A leucine near the beginning of the target's chain lay against two framework phenylalanines of our starting nanobody, whose CDR3 reached across to a neighboring stretch of loop and strand. That target was a cupin type-2 domain-containing protein from a Thermoprotei archaeon. The structures, and the effect of every replacement, were computed rather than measured.

The target read: MCRGCLDLVVIIEPGDAEWVVVNEKVRRKVFSSGNLMFVIYDLDPGAEVPLHQHPEEQAGFIVKGEVEIYTDTTRRVLKEGSWYHFEPNEPHGGRVVGSQKALVVDVFTPPKKEFLEPSRK

The starting nanobody read: EVQLVESGGGLVRAGGSLRLSCAASLRTSSLIIPQMGWFRQDPGKEREFVAAINWSSGITSYPDSVKGRFTISKDNARNAVYLQMNNLKPEDTAVYYCAVLVFNRRTGVLYKYWGQGTQVTVSS

Predicted complex (target, then binder):
């Protein structure tokens, strides 16, 4: 019947995951289970994730604020309520526009190994 | 990172009772336990869910096969769970495994750990 899983929903409360400082303008929280990774980004005005790529498929959602999303050839300002999607290895980046903080949720499949490797010792 | 110590198994006659214990040792302060539970397994069969408890809420869950006879409880201070097994039947004979979900607050990773198993044998 249950294939080795516990028969209750897994609940992680807002305060359970810690904010990890990425740099002066960027903090993130991670929740990763199985084939999914969720990352919540807390982004100050002027925060930027430079153009990069990775093998993991990524989608995202703008919870608050405005973020310019860009690729090699395209730039577009997205407002809160907008979704975006990047194919595996599709080059992309983004930056917070205006004077307001942004809050963004990204989902990766499979989980990004970089975010899982901070300690194995 | 996580050590589980199970105890309390043994041989008991049908209609008797046993109490299993499982204590978790968390090696770093970044680890928390969202949920603990018990599974059991007969040789040659798949593991069967027996009981679970949500750590923060205390909500419990049981399959119909043990409901009313088995009770899971927890001890926050010891990071431990107990399985009280009453009115035991020969069909309850199995190796019982503690299962622990552990969340790393810093990395966001959820892990599952299994105990080594403890034998419960119910004789008619």

Numbering ran sequentially along each chain, without an antibody scheme. Every replacement was made in the nanobody, on the best design so far, the parent, and only improvements were carried forward.

We began with serine in place of Asn54, a CDR2 residue that grazed the target's Leu8, Val9 and Ile11. In silico, affinity was essentially unchanged. Serine brushed only Leu8, suggesting that those glancing contacts mattered little.

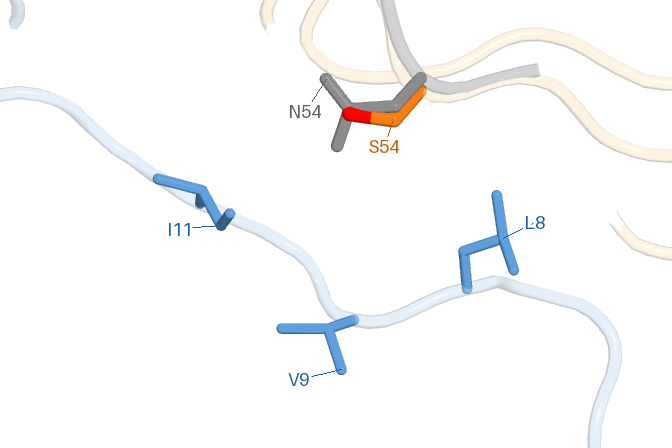
Serine (orange) in place of Asn54 (gray), with the target's Leu8, Val9 and Ile11 (blue). In every panel, a dashed line is a polar contact in that particular model; the text counts only contacts that most of the models share.

Next came leucine in place of Lys112, which hydrogen-bonded from CDR3 to the backbone of target Gly4. What this did to predicted binding was leave it about as it was. Leucine met target Leu6, while the nanobody's Leu110 lost a backbone bond to target Ser32, so gains and losses may have cancelled.

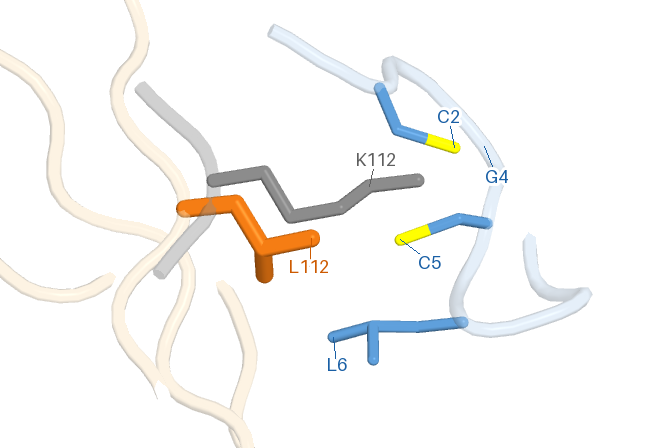
Leucine in place of Lys112, with target Gly4, Cys5 and Leu6.

Then we had isoleucine in place of Gly108, whose backbone in CDR3 hydrogen-bonded to that of target Ser32. The model said this greatly weakened the interface. No reliable arrangement of the complex emerged. Perhaps the loop needed glycine's small size or its freedom to bend.

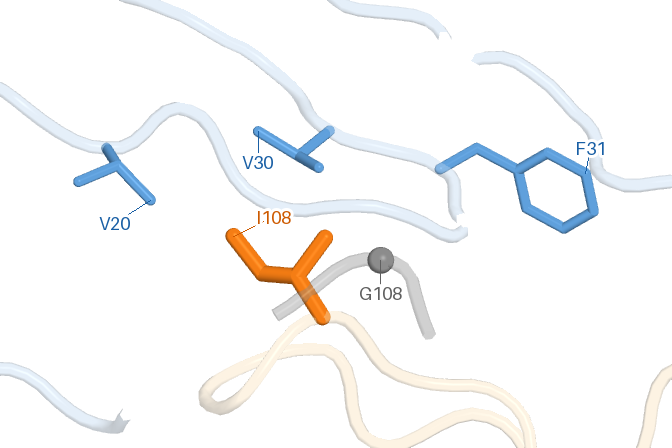
Isoleucine in place of Gly108, with target Val20, Val30 and Phe31.

One variant combined leucine in place of Arg105, lysine in place of Arg106 and arginine in place of Gly108. On the target, Arg105 had held Gly15, Asp16 and Glu18, Arg106 had skimmed Glu18 and Val20, and Gly108 had bonded to Ser32. Computed affinity fell sharply. The nanobody could not be placed with confidence; losing glycine might have sufficed, but the effects were not separable.

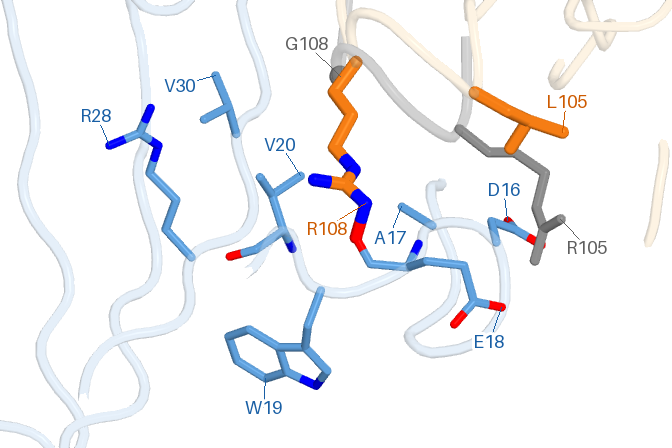
Arginine in place of Gly108 and leucine in place of Arg105, with target Asp16, Glu18 and Val30.

In CDR1 came isoleucine in place of Pro34, which rested on target Ile12. What this did to modelled binding was strengthen it, and the variant became the parent. Isoleucine kept the same partner, possibly fitting that hydrophobic side chain better. Elsewhere, Arg106 gained a salt bridge to target Glu18, and Leu110 lost its bond to target Ser32.

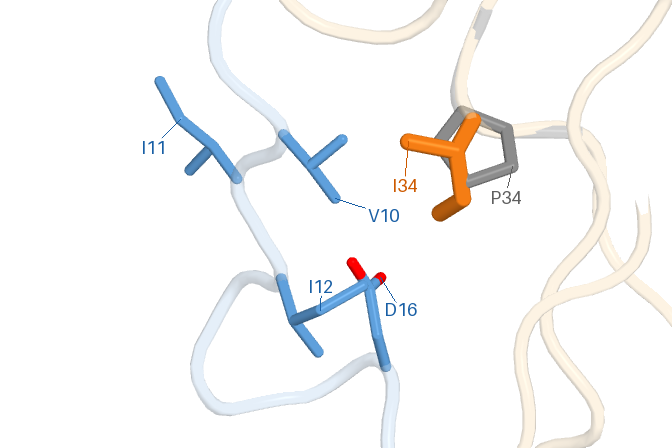
Isoleucine in place of Pro34, with target Val10, Ile11 and Ile12.

Valine in place of Arg106 changed the CDR3 residue now paired with target Glu18. The model said the interface held about equally well. Valine made only faint contacts, so the salt bridge seemed dispensable, although a new hydrogen bond from Ser56 to target Glu13 may have compensated.

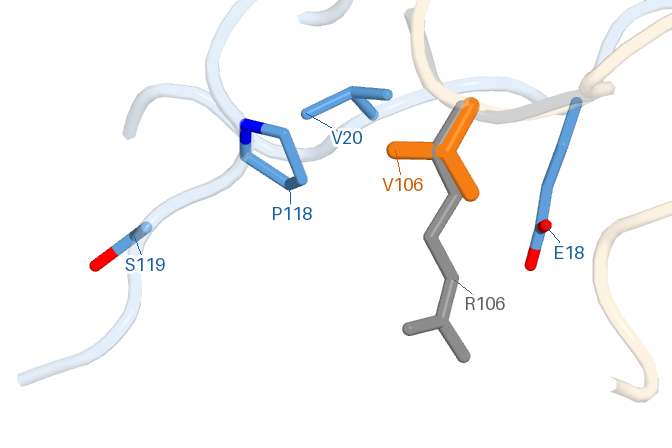
Valine in place of Arg106, with target Glu18, Val20 and Pro118.

In CDR2 we saw alanine in place of Ile59, which lightly touched target Leu8. In silico, affinity stayed about level. Alanine touched it just as lightly, as one might expect at the rim of an interface.

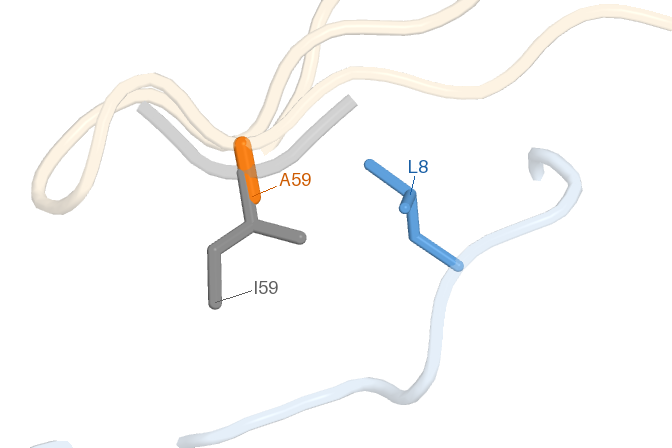
Alanine in place of Ile59, with target Leu8.

Tyrosine in place of Arg105 altered a CDR3 residue that hydrogen-bonded to the target backbone at Gly15, Asp16 and Glu18. The predicted effect on binding was to weaken it severely. No trustworthy complex remained to inspect. Arginine can donate several hydrogen bonds to backbone carbonyls in an acidic loop, which tyrosine probably could not match.

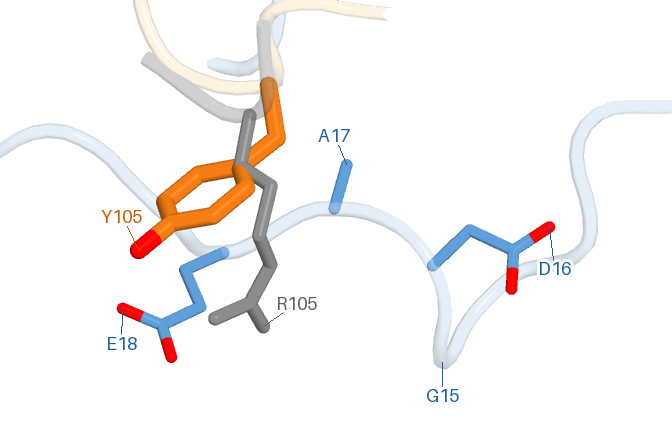
Tyrosine in place of Arg105, with target Gly15, Asp16 and Glu18.

Nearby came tyrosine in place of Phe103, whose ring nestled among target Ile12, Asp16, Ala17 and Phe31. The model left the interface about as strong as before. Tyrosine gave up Phe31 but hydrogen-bonded to the backbone of target Val30, apparently an even trade.

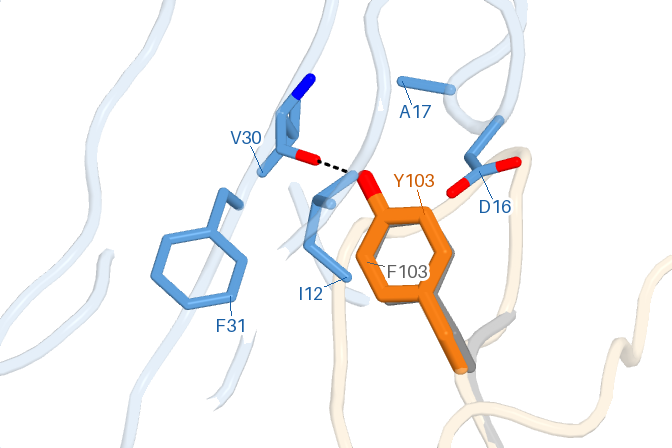
Tyrosine in place of Phe103, with target Ile12, Val30 and Phe31.

Another variant joined alanine in place of Ile59, at the edge of target Leu8, with alanine in place of Val102 and histidine in place of Asn104, two CDR3 positions lacking a consistent partner. In silico, affinity rose, and all three entered the parent. Histidine lay against target Pro118, a plausible ring-to-ring gain. The replacement at 59 had been neutral alone, which pointed toward the CDR3 pair without distinguishing between them.

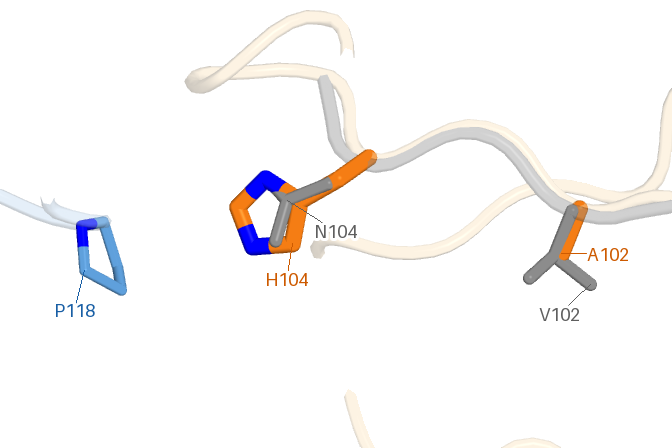
Histidine in place of Asn104 and alanine in place of Val102, with target Pro118.

Then came proline in place of Ile32, serine in place of Thr60 and asparagine in place of Arg106, one in each CDR. The old residues had respectively leaned on target Asp16, grazed Leu8, and engaged Glu18 and Val20. What the trio did to predicted binding was weaken it greatly. Proline scarcely reached Asp16, serine still grazed Leu8, and asparagine kept only Val20. The nanobody's Phe39 and Ser61 also lost contacts, suggesting a wider disturbance.

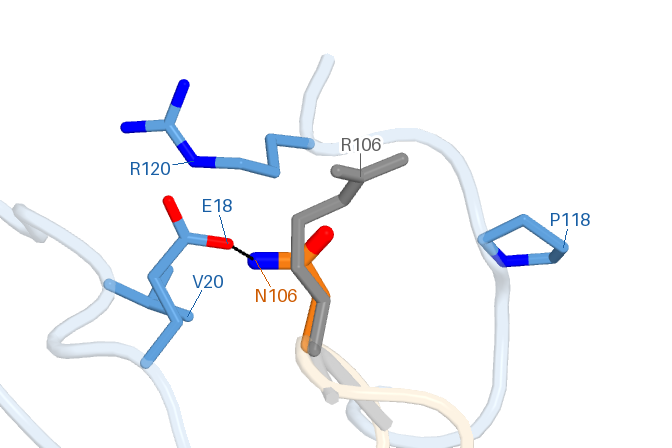
Asparagine in place of Arg106, with target Glu18 and Val20.

Asparagine in place of Arg106 returned, with threonine in place of Ala52 and glutamine in place of Lys112. On the target, the arginine had engaged Glu18 and Val20, the CDR2 alanine Leu6 and Leu8, and the lysine Gly4. The model said the interface weakened. Threonine hydrogen-bonded to the Leu6 backbone and asparagine to Glu18, while glutamine hardly made contact. Those bonds perhaps failed to offset the losses, including Ser61's bond to the backbone of target Asp7.

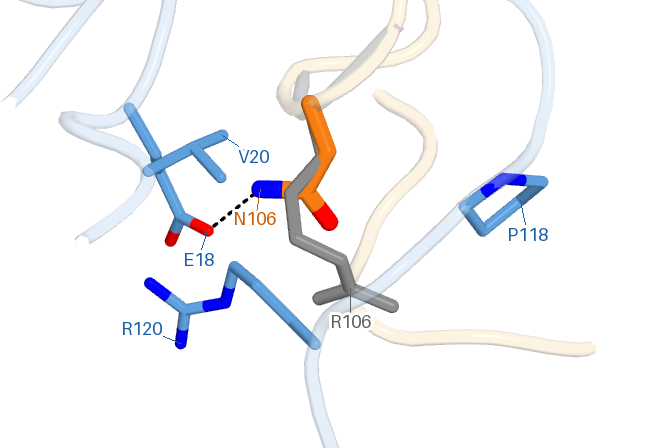
Asparagine in place of Arg106, with target Glu18, Val20 and Pro118.

We then had glutamate in place of Ile32, isoleucine in place of Thr60 and asparagine in place of CDR3's Leu101. Their target neighbors had been Asp16, Leu8 (faintly) and Val10. Computed affinity dropped steeply. Glutamate put negative charge beside Asp16, isoleucine found no steady partner, and asparagine largely let go of Val10. Repulsion and lost hydrophobic packing could both have contributed.

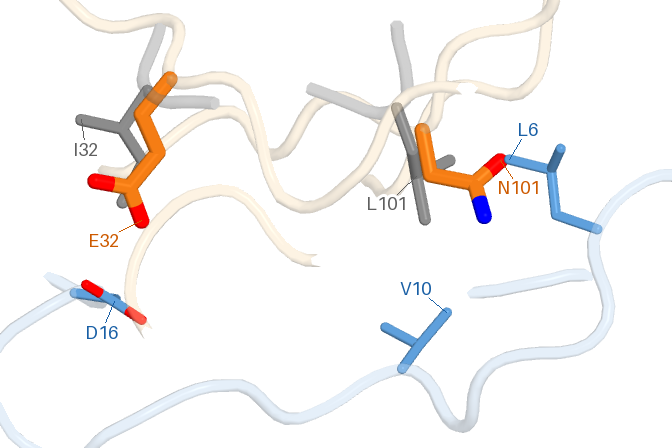
Glutamate in place of Ile32 and asparagine in place of Leu101, with target Leu6, Val10 and Asp16.

Tryptophan in place of Ile32 changed that neighbor of target Asp16 by itself. Its effect on modelled binding was to weaken it. The ring still met Asp16, but Phe49 lost target Leu6 and Ser61 lost a bond to target Asp7, so its bulk may have shifted the nanobody.

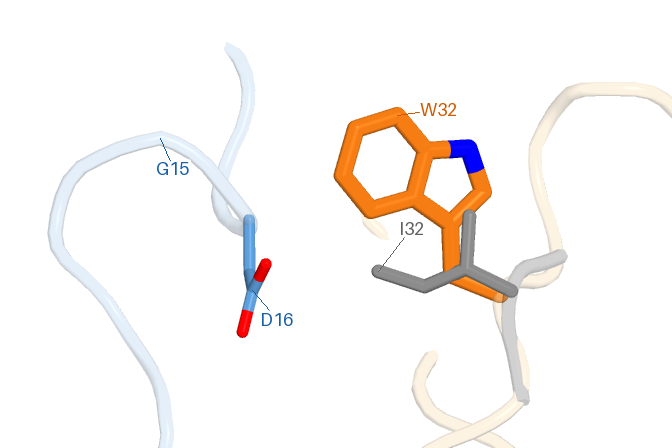
Tryptophan in place of Ile32, with target Gly15 and Asp16.

Methionine in place of Lys112 revisited the residue bonded to target Gly4. The model said this strengthened the interface, and it was carried forward. Methionine settled on target Leu6. Leucine had reached it too, without benefit in an earlier parent, so methionine's flexibility or the changed surroundings may have made the difference.

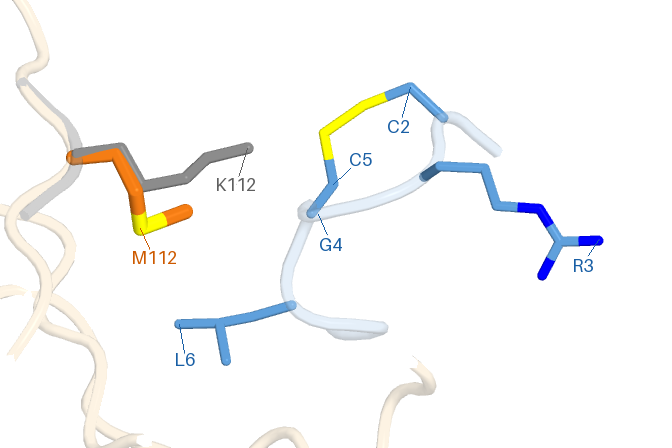
Methionine in place of Lys112, with target Gly4, Cys5 and Leu6.

Back in CDR1 came methionine in place of Ile34, the partner of target Ile12. In silico, affinity fell. Proline, isoleucine and methionine all met Ile12, so the contacts did not explain their order.

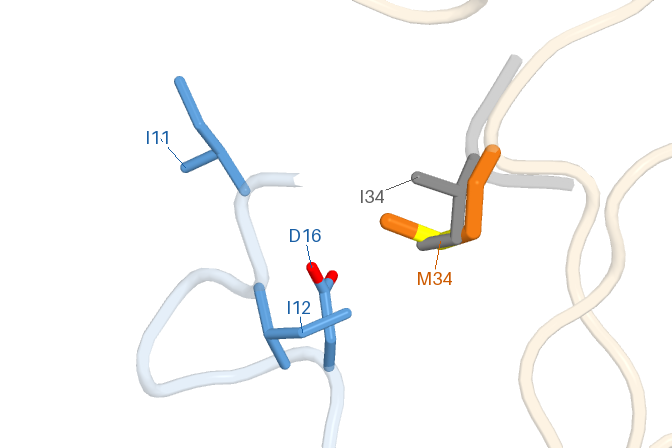
Methionine in place of Ile34, with target Ile11, Ile12 and Asp16.

A further variant carried serine in place of Ala52, leucine in place of Arg106 and arginine in place of Gly108. On the target, the alanine had touched Leu6 and Leu8, the arginine Glu18 and Val20, and the glycine Ser32. What these did to predicted binding was weaken it drastically. As with every variant lacking Gly108, no dependable complex appeared, making that loss the likeliest cause.

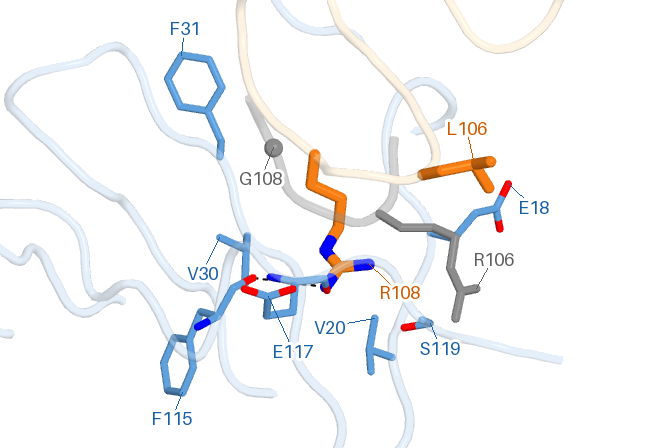
Arginine in place of Gly108 and leucine in place of Arg106, with target Glu18, Val20 and Phe31.

The best design therefore carried Ile34, Ala59, Ala102, His104 and Met112, and was predicted, with a confidently modelled interface, to bind far better than the start.

Its sequence was: EVQLVESGGGLVRAGGSLRLSCAASLRTSSLIIIQMGWFRQDPGKEREFVAAINWSSGATSYPDSVKGRFTISKDNARNAVYLQMNNLKPEDTAVYYCAVLAFHRRTGVLYMYWGQGTQVTVSS

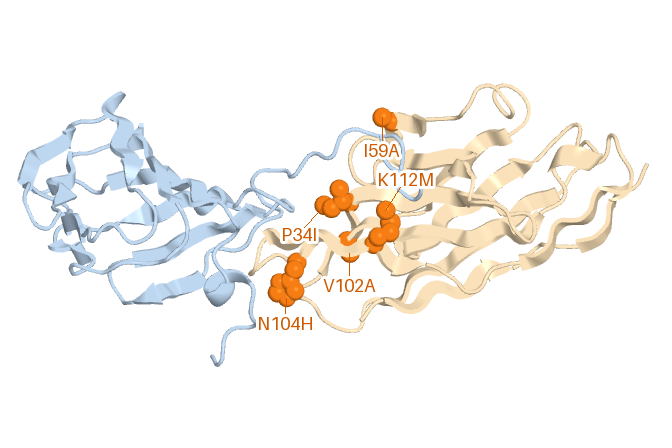
The final complex, with the target pale blue, the nanobody pale orange and the side chains that differ from the start as orange spheres.

So what did this target want? The predictions favored hydrophobic cover for its Leu6, Leu8, Val10, Ile12 and Phe31. The nanobody supplied that with Phe39, Phe49, Ala52, Leu101 and Leu110, along with isoleucine at 34, methionine at 112, and phenylalanine or tyrosine at 103. Hydrogen bonds from Gln35 and Ser61 lined the target's Asp7 to Val9, though neither position was varied.

The clearest predicted requirements were arginine at 105, facing the acidic loop, and glycine at 108, beside target Ser32. Positions 54, 59 and 106 tolerated the single replacements tried. The predictions argued against any side chain tested at 108, tyrosine at 105, tryptophan at 32 and methionine at 34. More tentatively, because the changes came together, they also disfavored an acid beside target Asp16 and a polar residue over target Val10.